Target, the alanine, arginine and proline rich protein from Mycobacteriaceae: MAFADAALRRVLEVIDRRRPVTQLRPLITPALTDTVLGLSRVPQSAAARLRRVRLRMVDGDDGPAAEVFGTYTRGPRVRAIAARITQEGERWRIVALEIG

Starting design, a minibinder: MKRVSSIPTNPPAGTLIYIYEIKGRLLVIIEDLKTGKKTAAEIINIYDPDDDNLKIISIEDAKRLLEED

The structures and binding effects described here are a computer model's estimates, presumably reasonable but not measured.

## Mutant 1: positions 4, 32 and 54

Next to the starting design, our first parent, the mutant carrying Val4→Ile, Asp32→Lys and Leu54→Phe is predicted to bind far worse. In the binder's second strand, Asp32 forms a salt bridge with target Arg84. Lysine pairs with target Asp61 instead, but brings a positive charge close to that arginine, which is probably unfavorable. In the fourth strand, Leu54 lies against target Arg52, Arg54, Phe69, Gly70 and Thr71, and the bulkier phenylalanine loses Arg52 and Gly70. Position 4 remains peripheral. The parent stays.

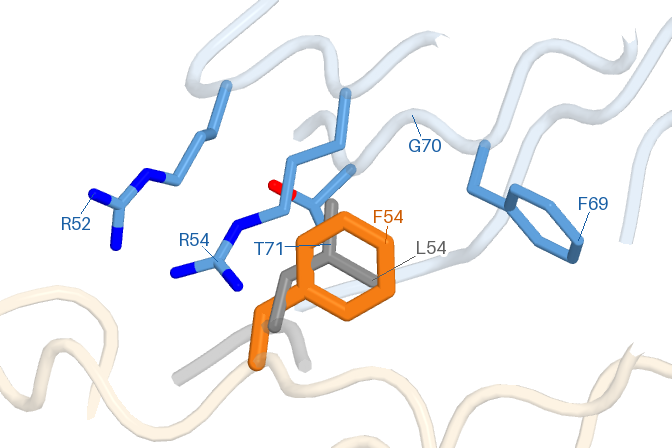
Leu54→Phe beside target Arg52, Arg54, Phe69, Gly70 and Thr71, with the old side chain gray, the new one orange and target residues blue. Dashes in these pictures mark polar contacts in a single prediction; some don't hold up in repeat predictions, and the text doesn't count them.

## Mutant 2: positions 43 and 54

When you put Ile43→Val and Leu54→Ala into the binder, predicted affinity falls. Ala54 keeps the backbone hydrogen bond to target Arg54, but its methyl group cannot reproduce leucine's packing, the likeliest cost. Val43, in the third strand, only grazes target Thr71, which isoleucine rests against. Neither mutation is kept.

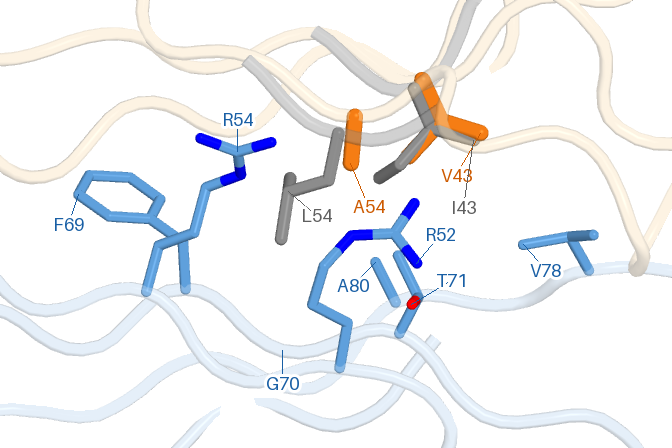
Leu54→Ala and Ile43→Val near target Arg52, Arg54, Phe69, Thr71 and Val78.

## Mutant 3: positions 47, 51 and 56

Computationally, the binder carrying Tyr47→Glu, Asp51→Pro and Ile56→Leu binds comparably to the parent. In the binder's loop, Glu47 gives up tyrosine's contact with target Arg77, while Pro51 settles against target Arg52. Leu56 covers target Phe69 as isoleucine does. The changes may be individually minor or may cancel, and the parent is retained.

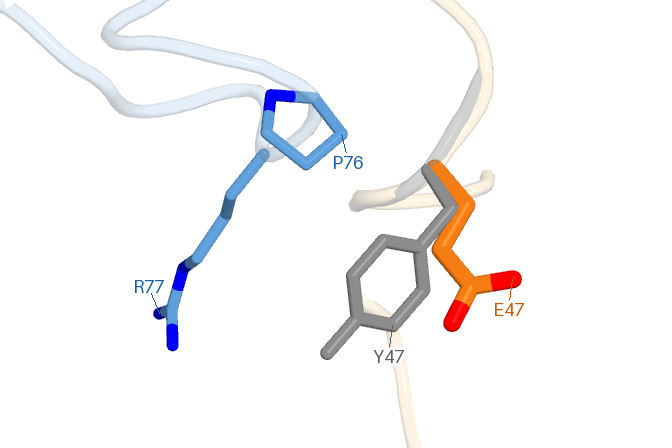
Tyr47→Glu near target Pro76 and Arg77.

## Mutant 4: positions 13, 39 and 43

The predicted outcome of Ala13→Ser, Thr39→Ser and Ile43→Val is improved engagement of the target. In the third strand, Ser39 keeps threonine's hydrogen bond to target Glu67 and adds one to target Arg56, perhaps because an unbranched side chain can orient its hydroxyl more freely. Val43 holds on to target Thr71 this time, and Ser13 stays marginal. Binder Pro11 also gains contact with the target's helical Ala31 and Leu32. The credit cannot be divided, and all three mutations pass into the new parent.

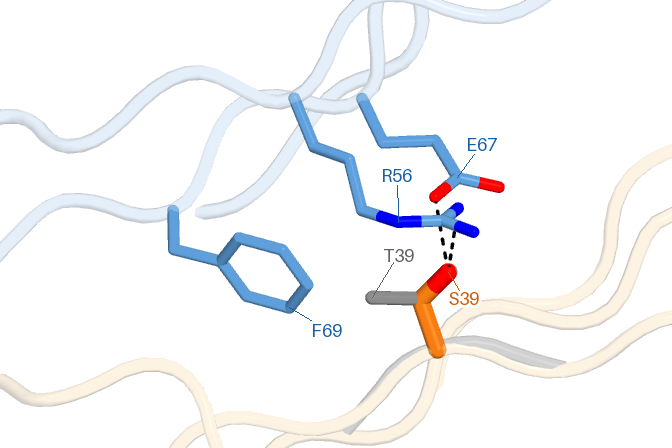
Thr39→Ser with target Arg56, Glu67 and Phe69.

## Mutant 5: positions 32 and 50

The model suggests that Asp32→Glu and Asp50→Ala leave affinity higher than before. Glu32 preserves the salt bridge to target Arg84, and its longer chain also lies against the arginine, plausibly adding packing to charge attraction. Loop position 50 makes no lasting target contact with either residue, though an indirect effect is possible. Binder Ser6 gains a hydrogen bond to the backbone of target Gly100. This mutant becomes the parent.

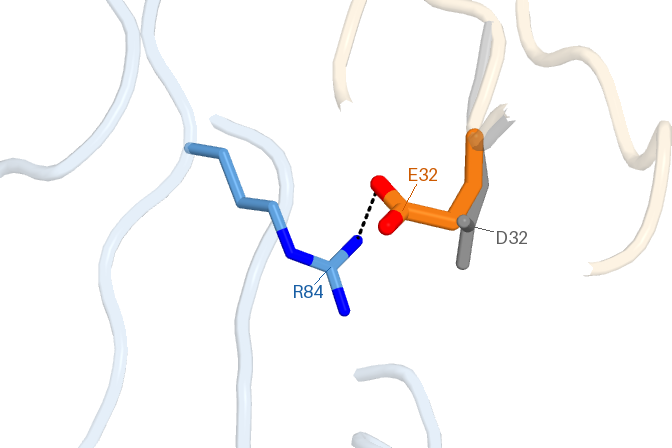
Asp32→Glu beside target Arg84.

## Mutant 6: positions 19 and 41

Binding-wise, the mutant with Ile19→Ala and Ala41→Glu is predicted to be severely impaired. The model cannot place it reliably on the target, so only the parent's contacts offer clues. Ile19, in the first strand, fits against target Ala80, Glu98 and Ile99, and Ala41 faces target Phe69. Shrinking the former could leave a cavity, while glutamate would push a charge against an aromatic ring. Both mutations are dropped.

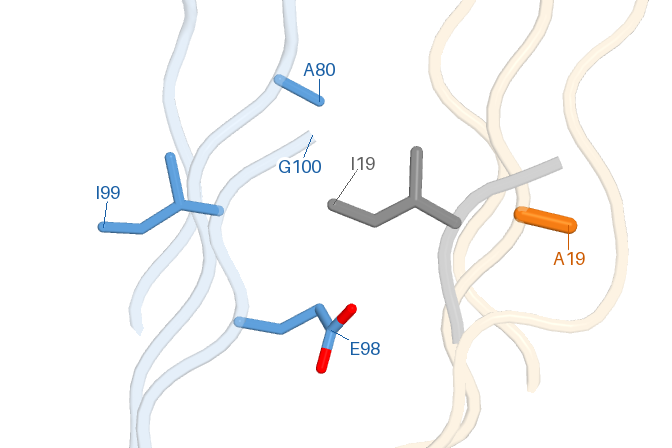
Ile19→Ala at target Ala80, Glu98, Ile99 and Gly100.

## Mutant 7: positions 46 and 54

Compared with the parent, the mutant bearing Ile46→Asn and Leu54→Tyr is expected to bind much more weakly. The binder's loop residue Ile46 leans on target Arg77 and makes a backbone hydrogen bond with target Val78. Asn46 loses both, bonding to target Arg51 instead. Tyr54 adds a hydrogen bond to the backbone of target Gly70 but no longer nestles against target Arg52 and Arg54. The new polar contacts seem poor compensation, and the parent stands.

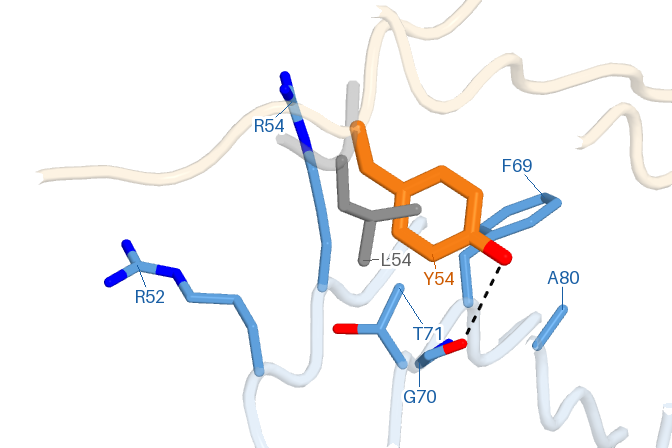
Leu54→Tyr among target Arg52, Arg54, Phe69, Gly70 and Thr71.

## Mutant 8: positions 7, 40 and 51

Put Ile7→Val, Ala40→Leu and Asp51→Gln into the binder, and computed affinity drops sharply. Ile7, in the binder's opening loop, bridges the target's helical Thr35 and its strand residues Leu97 and Glu98. The shorter valine meets target Ile99 instead, which may loosen this anchor. Leu40 scarcely reaches the target, and Gln51 makes no stable contact. New salt bridges from binder Asp52 to target Arg52 and Arg54 do not rescue the mutant, which is discarded.

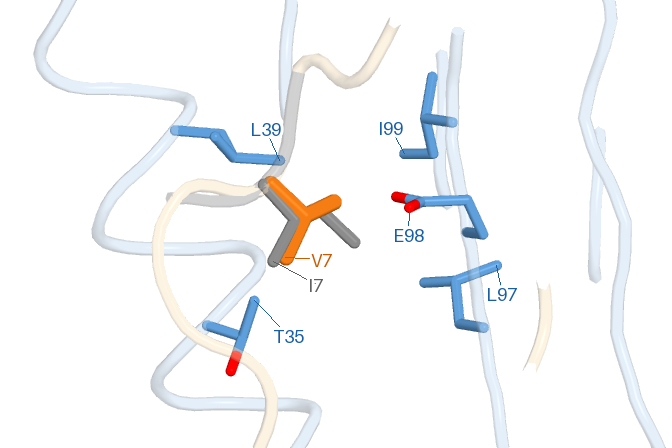
Ile7→Val near target Thr35, Leu39, Leu97, Glu98 and Ile99.

## Mutant 9: positions 19, 26 and 55

In the calculations, the binder carrying Ile19→Met, Leu26→Thr and Lys55→Arg compares unfavorably with the parent. Met19 retains isoleucine's partners and adds target Ile81, but the smaller, more polar Thr26 loses target Arg79. Arg55 has no steady partner. Elsewhere, binder Ser6 loses its hydrogen bonds to the target backbone at Ile99 and Gly100. These losses may outweigh methionine's extra reach. The parent is unchanged.

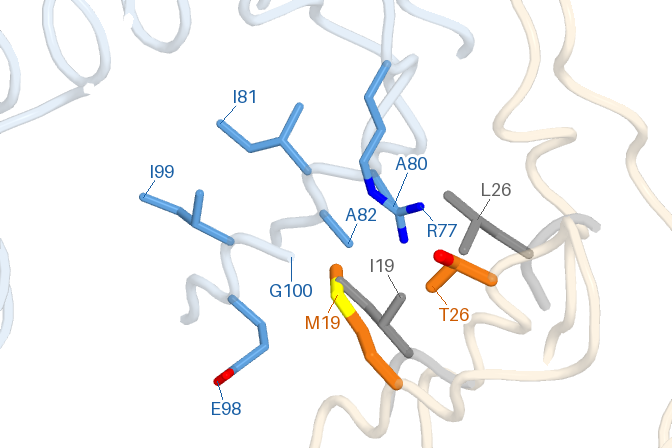
Ile19→Met and Leu26→Thr near target Ala80, Ile81, Glu98 and Ile99.

## Mutant 10: positions 14, 28 and 69

For target engagement, the modelled result of Gly14→His, Val28→Ile and Asp69→Asn is an improvement. In the second strand, Ile28 keeps valine's contact with target Phe69 and extends to target Ala80, suggesting that the added carbon fills spare hydrophobic space. Binder positions 14 and 69 make no persistent target contact before or after, although their contribution cannot be excluded. All three mutations are carried forward into the new parent.

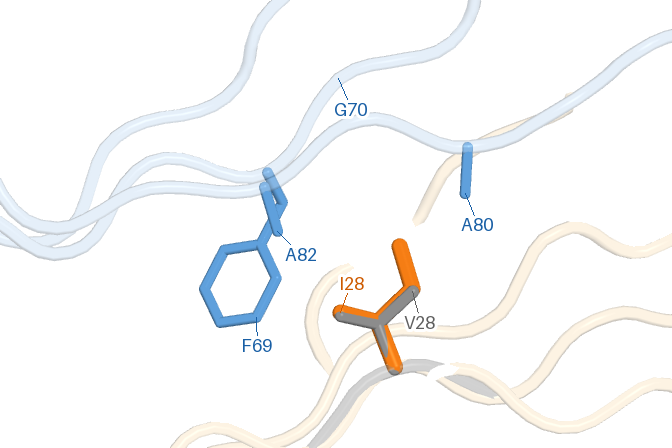
Val28→Ile with target Phe69, Gly70, Ala80 and Ala82.

## Mutant 11: positions 4, 10 and 49

According to the model, Val4→Ile, Asn10→Arg and Pro49→Asp leave affinity about where it was. All three sit in binder loops. Ile4 rests on target Gly100, Arg10 adds a salt bridge to target Glu98, and Asp49 trades a backbone hydrogen bond to target Arg51 for a salt bridge. Binder Ile7 meanwhile loses target Glu98. Exposed ion pairs often gain little over contact with water, which may explain the tie. The parent stays.

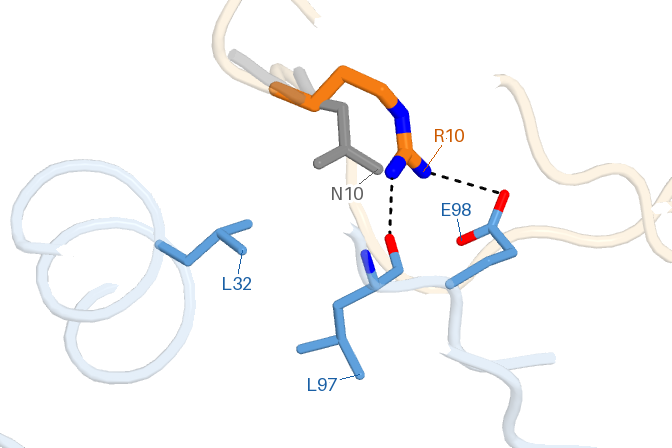
Asn10→Arg near target Leu32, Leu97 and Glu98.

## Mutant 12: positions 7, 32 and 49

With Ile7→Val, Glu32→Asn and Pro49→Asp, predicted binding is impaired. Val7 again loses target Thr35 and Leu97, and nearby binder Arg3, Ser6 and Asn10 lose polar contacts. Neutral Asn32 cannot form the salt bridge to target Arg84. Asp49 pairs with target Arg51 as it does in the preceding, tied mutant, so suspicion falls on the other two mutations. None is adopted.

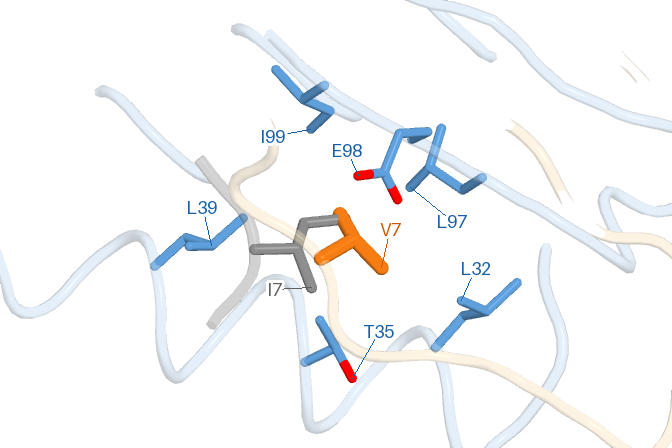
Ile7→Val beside target Thr35, Leu39, Leu97, Glu98 and Ile99.

## Mutant 13: positions 32, 46 and 54

Set against the parent, the mutant with Glu32→Gln, Ile46→Leu and Leu54→Ile binds far worse in the model. Gln32 matches glutamate's length but offers target Arg84 a hydrogen bond in place of a salt bridge. Leu46 preserves isoleucine's contacts. Ile54, branched closer to the backbone than leucine, loses both its packing and its backbone hydrogen bond with target Arg54. Charge at 32 and shape at 54 may both matter, and the parent is kept.

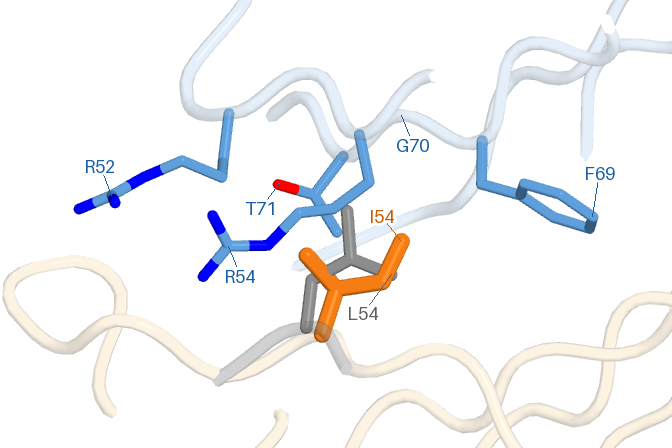
Leu54→Ile with target Arg52, Arg54, Phe69, Gly70 and Thr71.

## Mutant 14: positions 56, 63 and 67

When Ile56→Leu, Lys63→Glu and Glu67→Ala go into the binder, expected affinity holds. Leu56 touches target Arg54 and Phe69 just as isoleucine does, so this site appears to accept either isomer. Positions 63 and 67 lie in the binder's helix and form no regular target contacts. The parent remains in place.

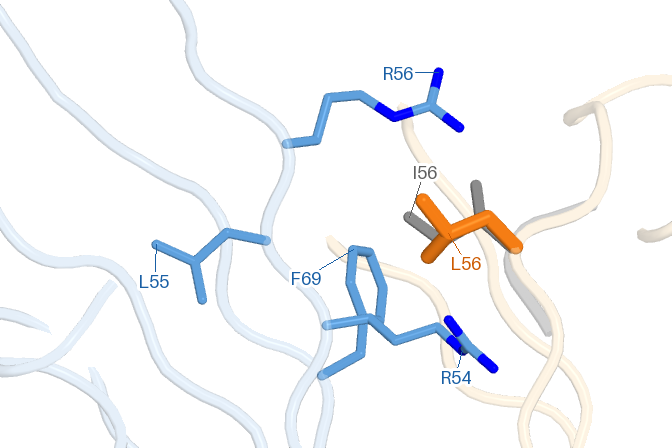
Ile56→Leu near target Arg54, Leu55, Arg56 and Phe69.

## Mutant 15: positions 32, 49 and 54

Computationally, the binder carrying Glu32→Asn, Pro49→Asp and Leu54→Pro fares much worse than the parent. Asn32 again forfeits the salt bridge to target Arg84, while Asp49 pairs with target Arg51. Pro54 keeps leucine's packing partners but loses the backbone hydrogen bond to target Arg54. Proline has no amide hydrogen and suits strands poorly, which may explain a steeper fall than in mutant 12, where the other two mutations also appear. The mutant is set aside.

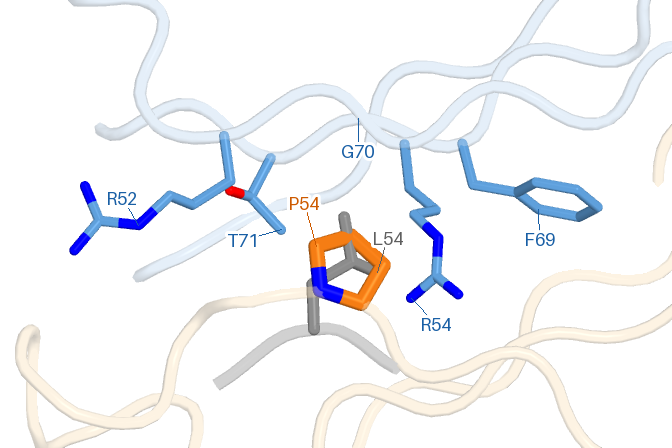
Leu54→Pro among target Arg52, Arg54, Phe69, Gly70 and Thr71.

## Mutant 16: positions 21, 26 and 56

The predicted effect of Glu21→Asp, Leu26→Ala and Ile56→Val on target engagement is a large loss. No trustworthy bound structure emerges. In the parent, Glu21 forms a salt bridge with target Arg77, Leu26 covers target Arg79 and Ala80, and Ile56 meets target Arg54 and Phe69. Each mutation shortens a contacting side chain, so insufficient reach is a plausible cause. None is kept.

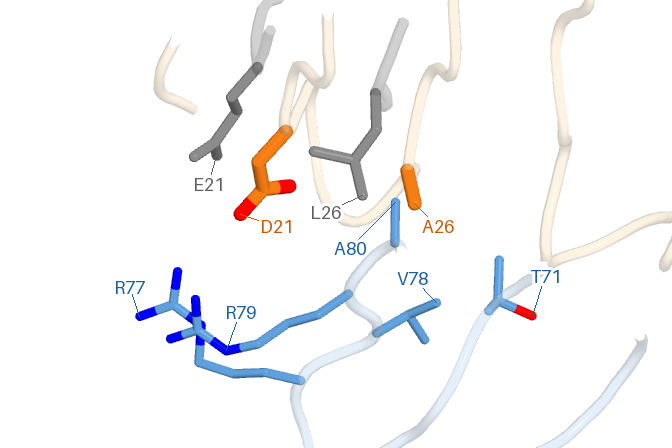
Leu26→Ala and Glu21→Asp near target Arg77, Arg79 and Ala80.

## What the predictions favor

The best design is mutant 10, which is predicted to bind far better than the starting design. It carries Ala13→Ser, Gly14→His, Val28→Ile, Asp32→Glu, Thr39→Ser, Ile43→Val, Asp50→Ala and Asp69→Asn.

Final sequence: MKRVSSIPTNPPSHTLIYIYEIKGRLLIIIEELKTGKKSAAEVINIYDPADDNLKIISIEDAKRLLEEN

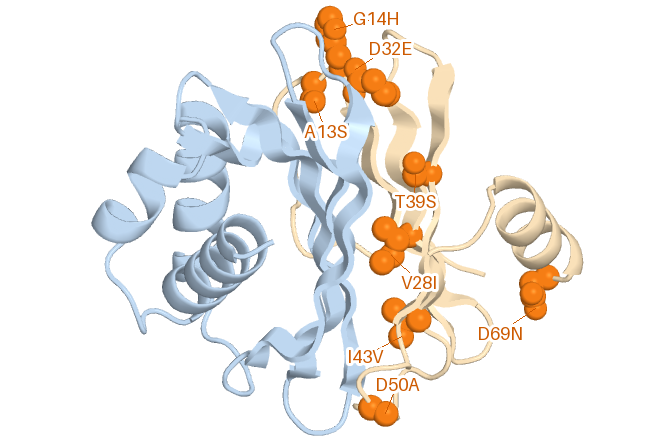
The final complex, with the target pale blue, the binder pale orange and side chains that differ from the start as orange spheres.

Because the mutations come in groups, preferences at single positions are inferences. The predictions favor a binder that covers the target's strands with well-fitted aliphatic side chains. Binder Ile17, Ile19 and Leu26 cover the region around target Ala80, Ala82 and Glu98, while Ile28, Ile30, Ala41 and isoleucine or leucine at 56 surround target Phe69. Leucine is favored at 54, where it combines broad packing with a backbone hydrogen bond, and every mutant replacing it fares worse. In the binder's loops, Ile7 reaches target Thr35 and Leu97, and Ile46 holds target Arg77 and Val78.

Among polar contacts, the model favors glutamate at binder position 32 facing target Arg84, and serine at 39 bonding to target Arg56 and Glu67. The best design also retains the salt bridge from its Glu21 to target Arg77.

The predictions argue against removing or reversing the charge at binder position 32, shortening the side chains at 7, 19 or 26, and placing a charge at 41 against target Phe69. Extra salt bridges from the binder's loops bring no evident gain in predicted affinity.